# Substitutions in a nanobody against Q9YBD5

An aspartate on a helix of the target, UniProt protein Q9YBD5, stands out at this site: the starting nanobody meets it with aromatic rings, a serine hydroxyl and its own backbone.

Target sequence: MEGEGLLVRKIRSGVVIDHIPPGRAFTMLKALGLLPPRGYRWRIAVVINAESSKLGRKDILKIEGYKPRQRDLEVLGIIAPGATFNVIEDYKVVEKVKLKLPEESQGVLRCPNPTCITRKEREKAVSKMVLVSQDPPAYRCVYCGTTVMGDEIHDLISP

Starting nanobody: EVQLVESGGGVVQPGGSLRLSCAASGFWFSEHAMSWVRQAPGKGPEWVSSIYSSGGRTLYADSVKGRFTISRDNSKNTLYLQMNSLRPEDTALYYCAKDFYSWEKFSRSSQGTLVTVSS

Predicted structure:
């Protein structure tokens, strides 16, 4: 193990997300609603462009005291599939999950097509985007067929 | 606090050109898609164009395709709209909005910039 060095001290409880592809840590914070100033309720450590034996380079997030919901795991899987999500209690990892692209997203990814029925308030239709490719990641709107791929998917995440 | 400041509007003749700018602050500009919206006097807001956070893809209303070009400079936190071949029906208050969909709620946080196209 490359002694990643304790660039940031260990946390007693919360979440550590490791093996984040470099450049995506702030995208994850934005999607969780944790960018400053709103993120000030939690103690957050962000490591940018660290050495990684698995990826070459990576980002790391440590969020003390944070308990993510299922929706948040979906969001994180969209942004950094393959990253390692660790739940920490009493300084120990009590749960470890490999993040993955969800097969479908309902209400989380909004369709970017302004004429889509899901963009019309009066229709009350909830967005539904389905995974159509893993590499590159791509999602298609079930209502209008609009397809979005790659990092552009991250712009579709509803706060 | 999100702040968006538009500039570059003015009075032009049909067929003329203008370039609008939107200076952004108070949020992570490079992490957000951006949109241009316009509102003619006495009318509701009309979506004009959007651009993804990377600047890699753009979307246009049918009424402006081929005439308007949206762009962004993430190093300057600035969004642009190049408007060519302007027509009288392009006369409106133009403003920028964060994300693909925030303009839908009539939540305008800026004054906009007025474009008047008259012969």
């Amino acid at each position: 193990m490359e002694g990643e060095g304790l660039l940031v001290r260990k946390i007693r409880s919360g979440v550590v997300i490791d093996h984040i592809p470099p450049g995506r840590a702030f995208t994850m914070l934005k999607a969780l609603g944790l960018l400053p100033p709103r993120g000030y309720r939690w103690r957050i450590a962000v490591v940018i462009n660290a050495e990684s034996s698995k990826l070459g380079r990576k980002d790391i997030l440590k969020i003390e005291g944070y308990k993510p919901r299922q929706r948040d795991l979906e969001v994180l899987g969209i942004i950094a599939p393959g990253a390692t999500f660790n739940v920490i209690e009493d300084y120990k990892v009590v749960e470890k999950v490999k993040l993955k692209l969800p097969e479908e997203s309902q209400g989380v990814l909004r369709c970017p097509n302004p004429t889509c029925i899901t963009r019309k308030e009066r229709e009350k239709a909830v967005s539904k985007m389905v995974l159509v490719s893993q590499d590159p990641p791509a999602y298609r709107c079930v209502y209008c067929g609009t397809t979005v791929m790659g990092d552009e998917i991250h712009d579709l995440i509803s706060p | 606090e999100v702040q968006l400041v538009e500039s570059g509007g003015g009075v032009v003749q049909p067929g003329g050109s203008l370039r609008l700018s939107c200076a952004a602050s108070g949020f992570w500009f490079s992490e957000h898609a951006m949109s241009w919206v316009r509102q003619a006097p006495g009318k509701g807001p009309e979506w004009v164009s959007s651009i993804y956070s990377s600047g890699g893809r753009t979307l246009y209303a049918d009424s402006v395709k081929g005439r308007f070009t949206i762009s962004r400079d993430n190093s300057k936190n600035t969004l642009y709209l190049q408007m060519n071949s302007l027509r009288p029906e392009d006369t409106a208050l133009y403003y920028c909005a964060k994300d693909f969909y925030s303009w839908e709620k009539f939540s305008r946080s800026s004054q906009g910039t007025l474009v008047t196209v008259s012969s």

That aspartate, target D155, shares an acidic patch with D151 and E152. The target also offers basic R110 and R119, and nonpolar F26, L35, P112 and P114. All structures and binding effects here are computed, not measured.

Numbering is sequential along each chain, not by an antibody scheme. Below, residues are the binder's unless marked as the target's, and the parent is the best design so far.

## G55->S/F106->H/S107->D

Q: G55, F106 and S107 have no steady contact with the target. Is this mutant's predicted binding better, worse or a tie?

A: A tie, so the parent stays. S55 hydrogen-bonds to target E152, H106 and D107 make no lasting contact, and E31 stops packing against target T27. An exposed hydrogen bond may gain little over bonding to water.

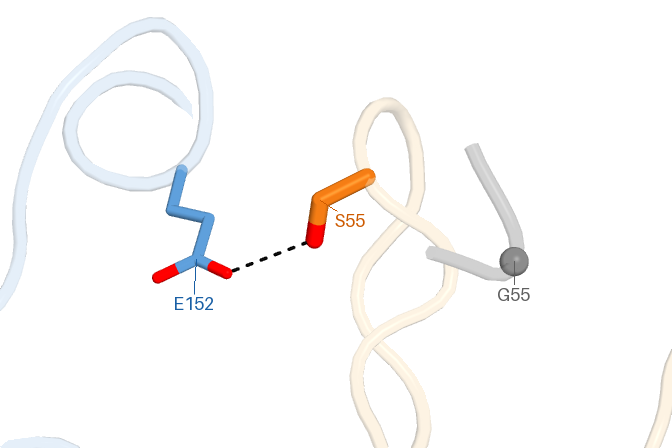
G55->S beside target E152, with the old side chain gray, the new one orange and target residues blue. These views use one predicted model apiece and draw its polar contacts as dashes; the description keeps to bonds found in a majority of the models.

## W103->E

Q: W103 only grazes target R119. With glutamate there, is the binder predicted to attach better?

A: Yes, it attaches better in the model and becomes the parent. E103 forms a salt bridge with target K120, hydrogen-bonds to the backbones of target R119 and E121, and packs against target K120 and E121. These polar contacts probably offer more than the loosely placed ring did.

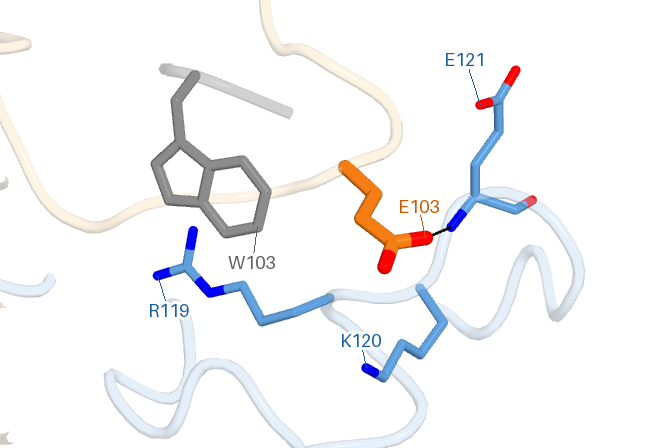
W103->E with target R119, K120 and E121.

## F100->N/E103->M

Q: F100 rests against target P112, D155 and L156, while E103 holds target R119, K120 and E121. Is predicted binding up, down or flat?

A: Far down, and the parent stays. The mutant cannot be placed reliably on the target. Losing both a well-packed ring and a salt bridge may explain this, but their effects cannot be separated.

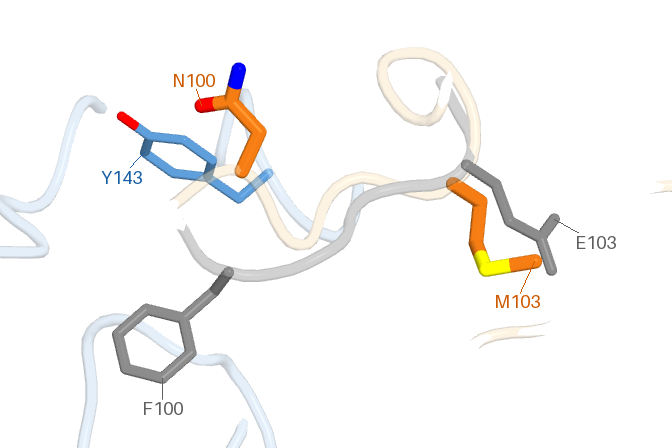
F100->N/E103->M with target Y143.

## S102->Q/E104->W

Q: S102 hydrogen-bonds to target R110 and touches target R119; E104 pairs with target R110 and touches target E121. Is predicted binding enhanced?

A: No, it is slightly diminished, and the parent stays. Q102 still touches target R119, and W104 lies along target R119 to R122, bonding to the backbone of target T118. However, both links to target R110 vanish, as does E103's salt bridge with target K120. The added packing apparently falls short of replacing them.

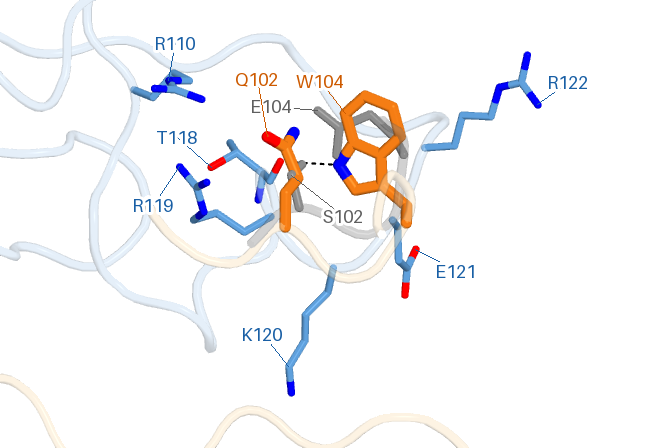
S102->Q/E104->W with target R110 and T118 through R122.

## H32->Y/E103->H

Q: H32 leans on target K30, and E103 engages target R119, K120 and E121. With these substitutions, would modelled binding get stronger?

A: Yes, slightly, and both are carried forward. Y32 still meets target K30, while H103 has no steady partner. W28 gains a hydrogen bond to the backbone of target P36, and E31's packing shifts toward target F26 and L35. A33 loses target D155, and F100 loses target P112. Gains around W28 and E31 may outweigh the losses, but neither substitution can be credited alone.

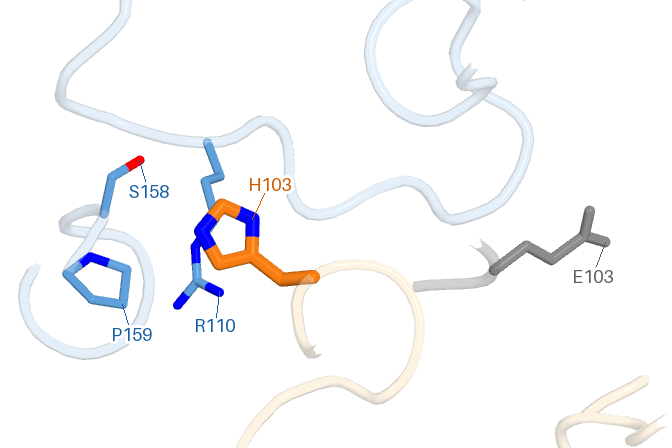
E103->H with target R110, S158 and P159.

## Y32->W/Y52->I/G56->H/S102->E

Q: Y32 touches target K30, Y52 lies against target E152 and D155, G56 brushes target E152, and S102 now lacks a steady partner. How is this mutant expected to fare against the parent?

A: It fares far worse, with no dependable bound arrangement, and is dropped. Removing Y52's ring from the target helix or crowding the interface with larger residues could be responsible.

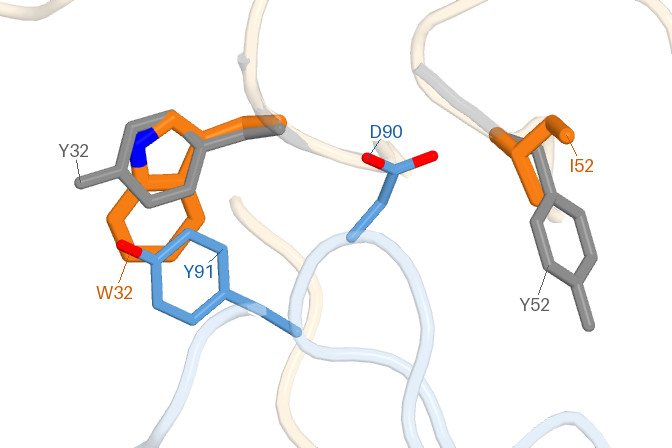
Y32->W/Y52->I with target D90 and Y91.

## E31->N/F100->W

Q: E31 hydrogen-bonds to target T27 and K30 and touches target F26 and L35; F100 sits against target D155 and L156. Is the prediction better, worse or a tie?

A: Worse by a wide margin, so the parent stays. No trustworthy complex emerges. Tryptophan may be too bulky for F100's place, though losing E31's contacts could also matter.

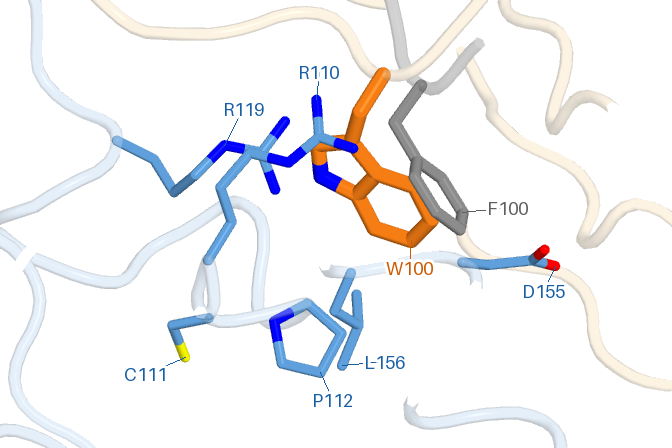
F100->W with target R110, P112, R119, D155 and L156.

## G26->E/H103->W/F106->H/S107->D

Q: G26 skims target P37, and the other three have no lasting contact. Is this mutant predicted to attach better?

A: Yes, slightly better, and it becomes the parent. E26 only skims target P37, W103 grazes target P114 and R119, and H106 and D107 remain unengaged. The benefit may be indirect: F100 regains target P112 and a backbone hydrogen bond to target R119, and A33 regains target D155. Against that, D99 loses a salt bridge with target R110, and E31 leaves target F26 and L35.

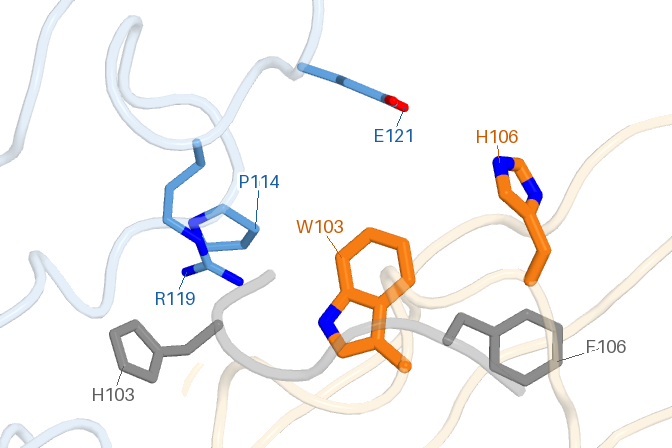
H103->W/F106->H with target P114, R119 and E121.

## E26->G/G55->S

Q: E26 scarcely reaches target P37, and G55 has no steady partner. Up, down or flat: where does computed binding go?

A: It stays flat, and the parent is kept. G26 makes no lasting contact. S55 again hydrogen-bonds to target E152, and A33 adds a backbone hydrogen bond to target D155, apparently with little net benefit.

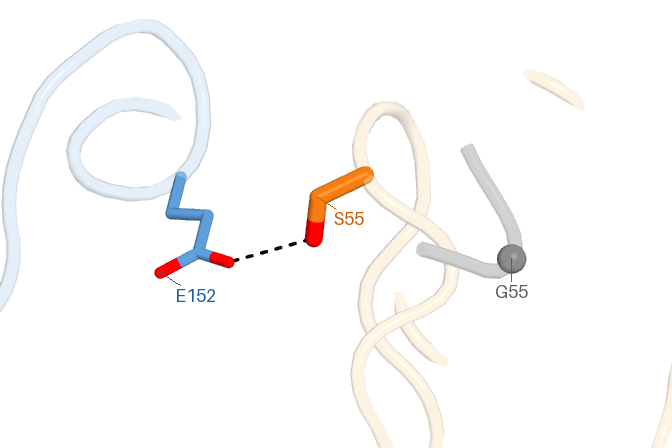
G55->S with target E152.

## Y101->E

Q: Y101 packs against target R110, R119 and L156 and hydrogen-bonds to the backbone of target R110. Does glutamate enhance predicted binding?

A: No, it is diminished, and Y101 stays. E101 hardly reaches target R119. F100 loses target P112 and D155, and E104 loses its salt bridge with target R119, although D99 regains one with target R110. An acid looks attractive beside two arginines, but the ring probably does more by covering their flat faces and supporting neighboring contacts.

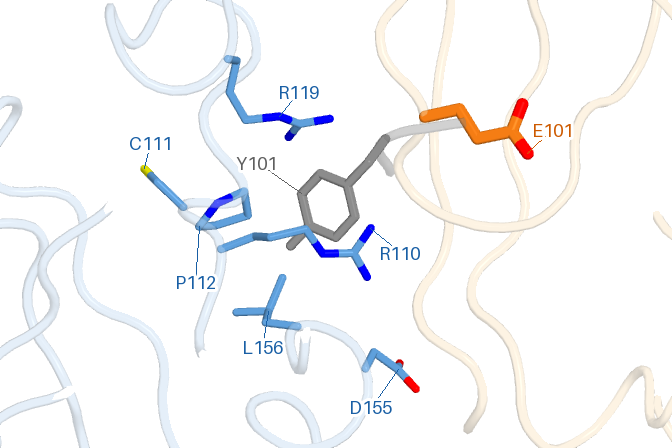
Y101->E with target R110, P112, R119, D155 and L156.

## G55->S/L59->M/K105->R

Q: L59 rests on target P112, while G55 and K105 lack steady contacts. If the binder carried these substitutions, would predicted binding strengthen?

A: Yes, it would, and this mutant becomes the parent. S55 hydrogen-bonds to target E152, M59 rests on target P112, and R105 stays unengaged. R57 trades packing against target E152 for a hydrogen bond to the backbone of target T147. Since earlier S55 mutants tied, flexible methionine fitting the proline better is plausible, but unproven.

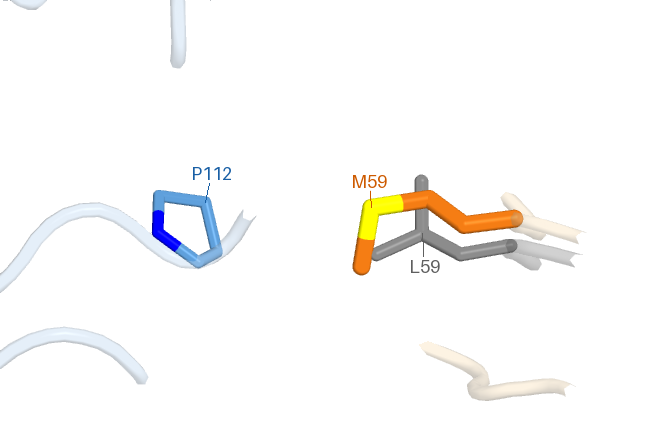
L59->M with target P112.

## E26->G/S30->N/R105->K

Q: E26, S30 and R105 hold no steady target contact in this parent. How does the mutant fare in the prediction?

A: It fares about equally, so the parent stays. G26 brushes target P37, while N30 and K105 find no partner, which probably leaves the interface much as it was.

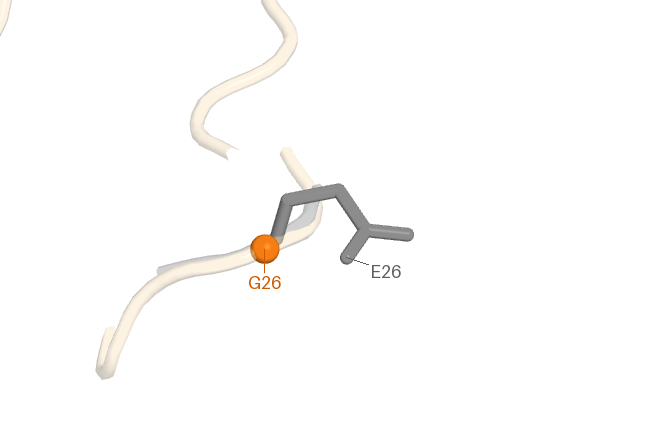
E26->G, with no target residue near enough to draw.

## E26->G/S54->T/R105->K

Q: S54 lightly touches target D151 and E152; E26 and R105 are unengaged. Is modelled binding better, worse or a tie?

A: A tie, and the parent is kept. T54 grazes target D155, G26 grazes target P37, and K105 stays free. Threonine's extra methyl group seems to find little to pack against.

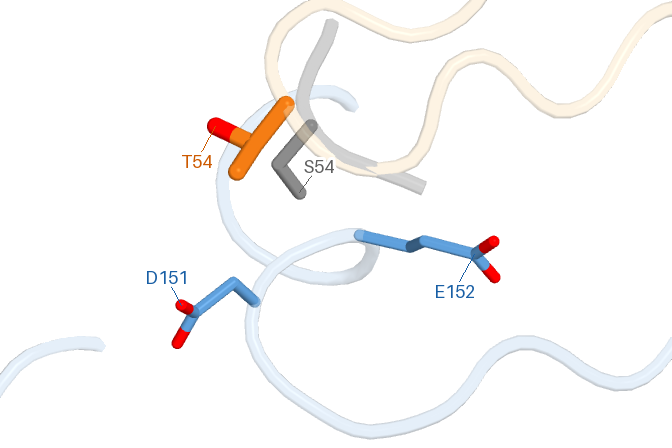
S54->T with target D151 and E152.

## E26->G/S54->N/R105->K

Q: Of these residues, only S54 brushes the target, at its D151 and E152. Is this mutant expected to attach better?

A: No, about as before, and the parent stays. N54 packs against target D151 and hydrogen-bonds to it, while G26 and K105 lack partners. The cost of shedding water may cancel the new bond.

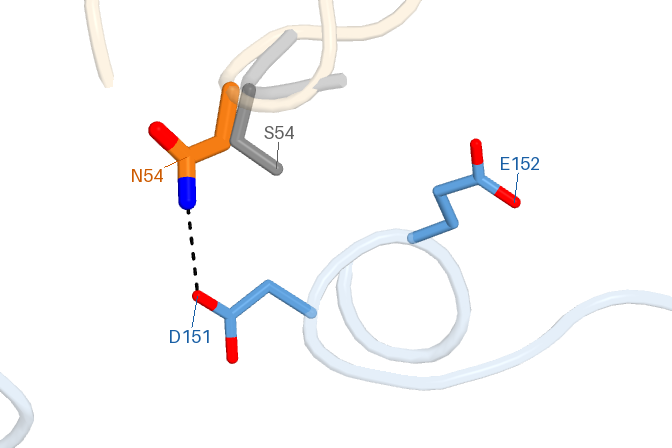
S54->N with target D151 and E152.

## E26->G/R108->L

Q: Neither E26 nor R108 steadily touches the target. Is predicted binding up, down or flat?

A: Flat, so the parent remains. Y101 gains a hydrogen bond to the backbone of target L156, but neither new residue engages the target, which may explain the small effect.

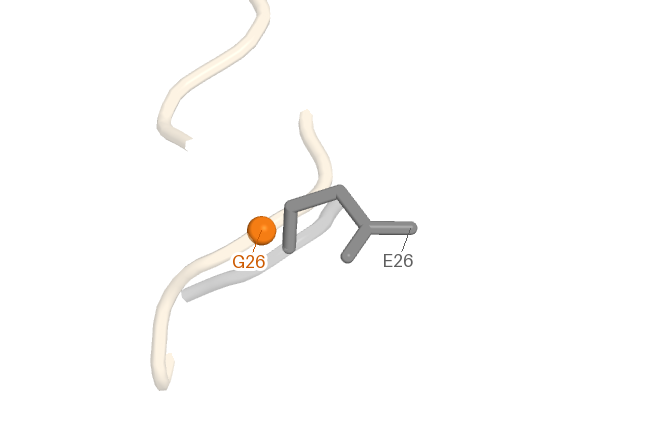
E26->G, with no target residue close enough to show.

## E26->G/F27->Y/R105->K

Q: E26, F27 and R105 all lack lasting target contacts. Is computed binding enhanced?

A: No, it is essentially unaltered, and the parent stays. G26 skims target P37, while Y27 and K105 remain free. The added hydroxyl apparently finds no partner on the target.

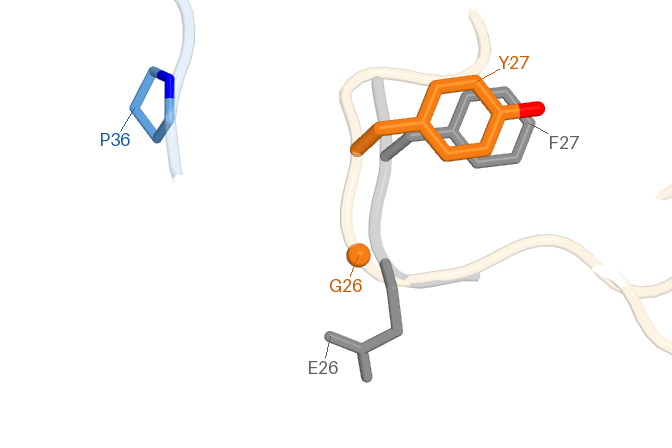
E26->G/F27->Y with target P36.

## What this target wants from a binder

The best design carries G26->E/H32->Y/G55->S/L59->M/K105->R/F106->H/S107->D, with position 103 back to tryptophan. Its interface is confidently modelled, and it is predicted to bind far better than the start.

Final sequence: EVQLVESGGGVVQPGGSLRLSCAASEFWFSEYAMSWVRQAPGKGPEWVSSIYSSSGRTMYADSVKGRFTISRDNSKNTLYLQMNSLRPEDTALYYCAKDFYSWERHDRSSQGTLVTVSS

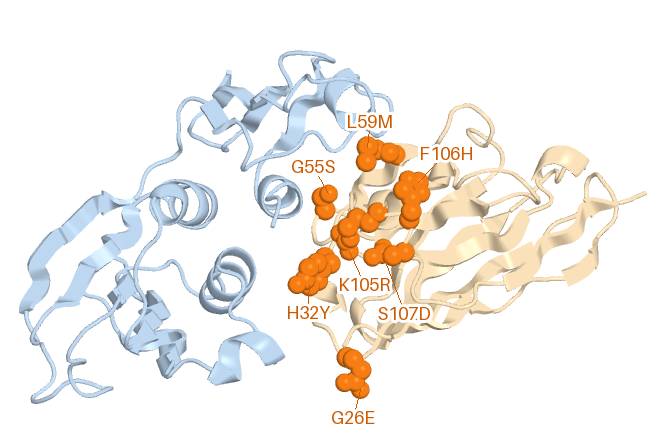
The final complex, with the target pale blue, the binder pale orange and side chains that differ from the start as orange spheres.

The predictions favor an aromatic core: F100 against target P112, D155 and L156, and Y101 against target R110, R119 and L156. Beside it, acidic E104 pairs with both target arginines. The evidence is clearest for Y101, which was replaced alone.

At the target's acidic helix, the favored design offers a ring, hydrogen-bond donors and a positive charge. A33, Y52 and S53 meet target D155, while S55 and R57 meet target E152. Nonpolar side chains cover the rest: W28 on target F26 and L35, W47 on target P114, and M59 on target P112. E31 hydrogen-bonds to target T27, and Y32 lies against target K30. Several of these positions were never varied, so their roles rest on modelled contacts alone.

The predictions disfavor an acid at 101 and, mildly, trading polar links to target R110 for bulk. Every mutant replacing F100 or Y52 fares far worse, though each carries other substitutions too. Glutamate at 103 helps on its own but is dispensable, and the substitutions tried at 26, 27, 30, 54, 105 and 108 appear to matter little. An extra hydrogen bond at the rim is no guarantee of better predicted binding.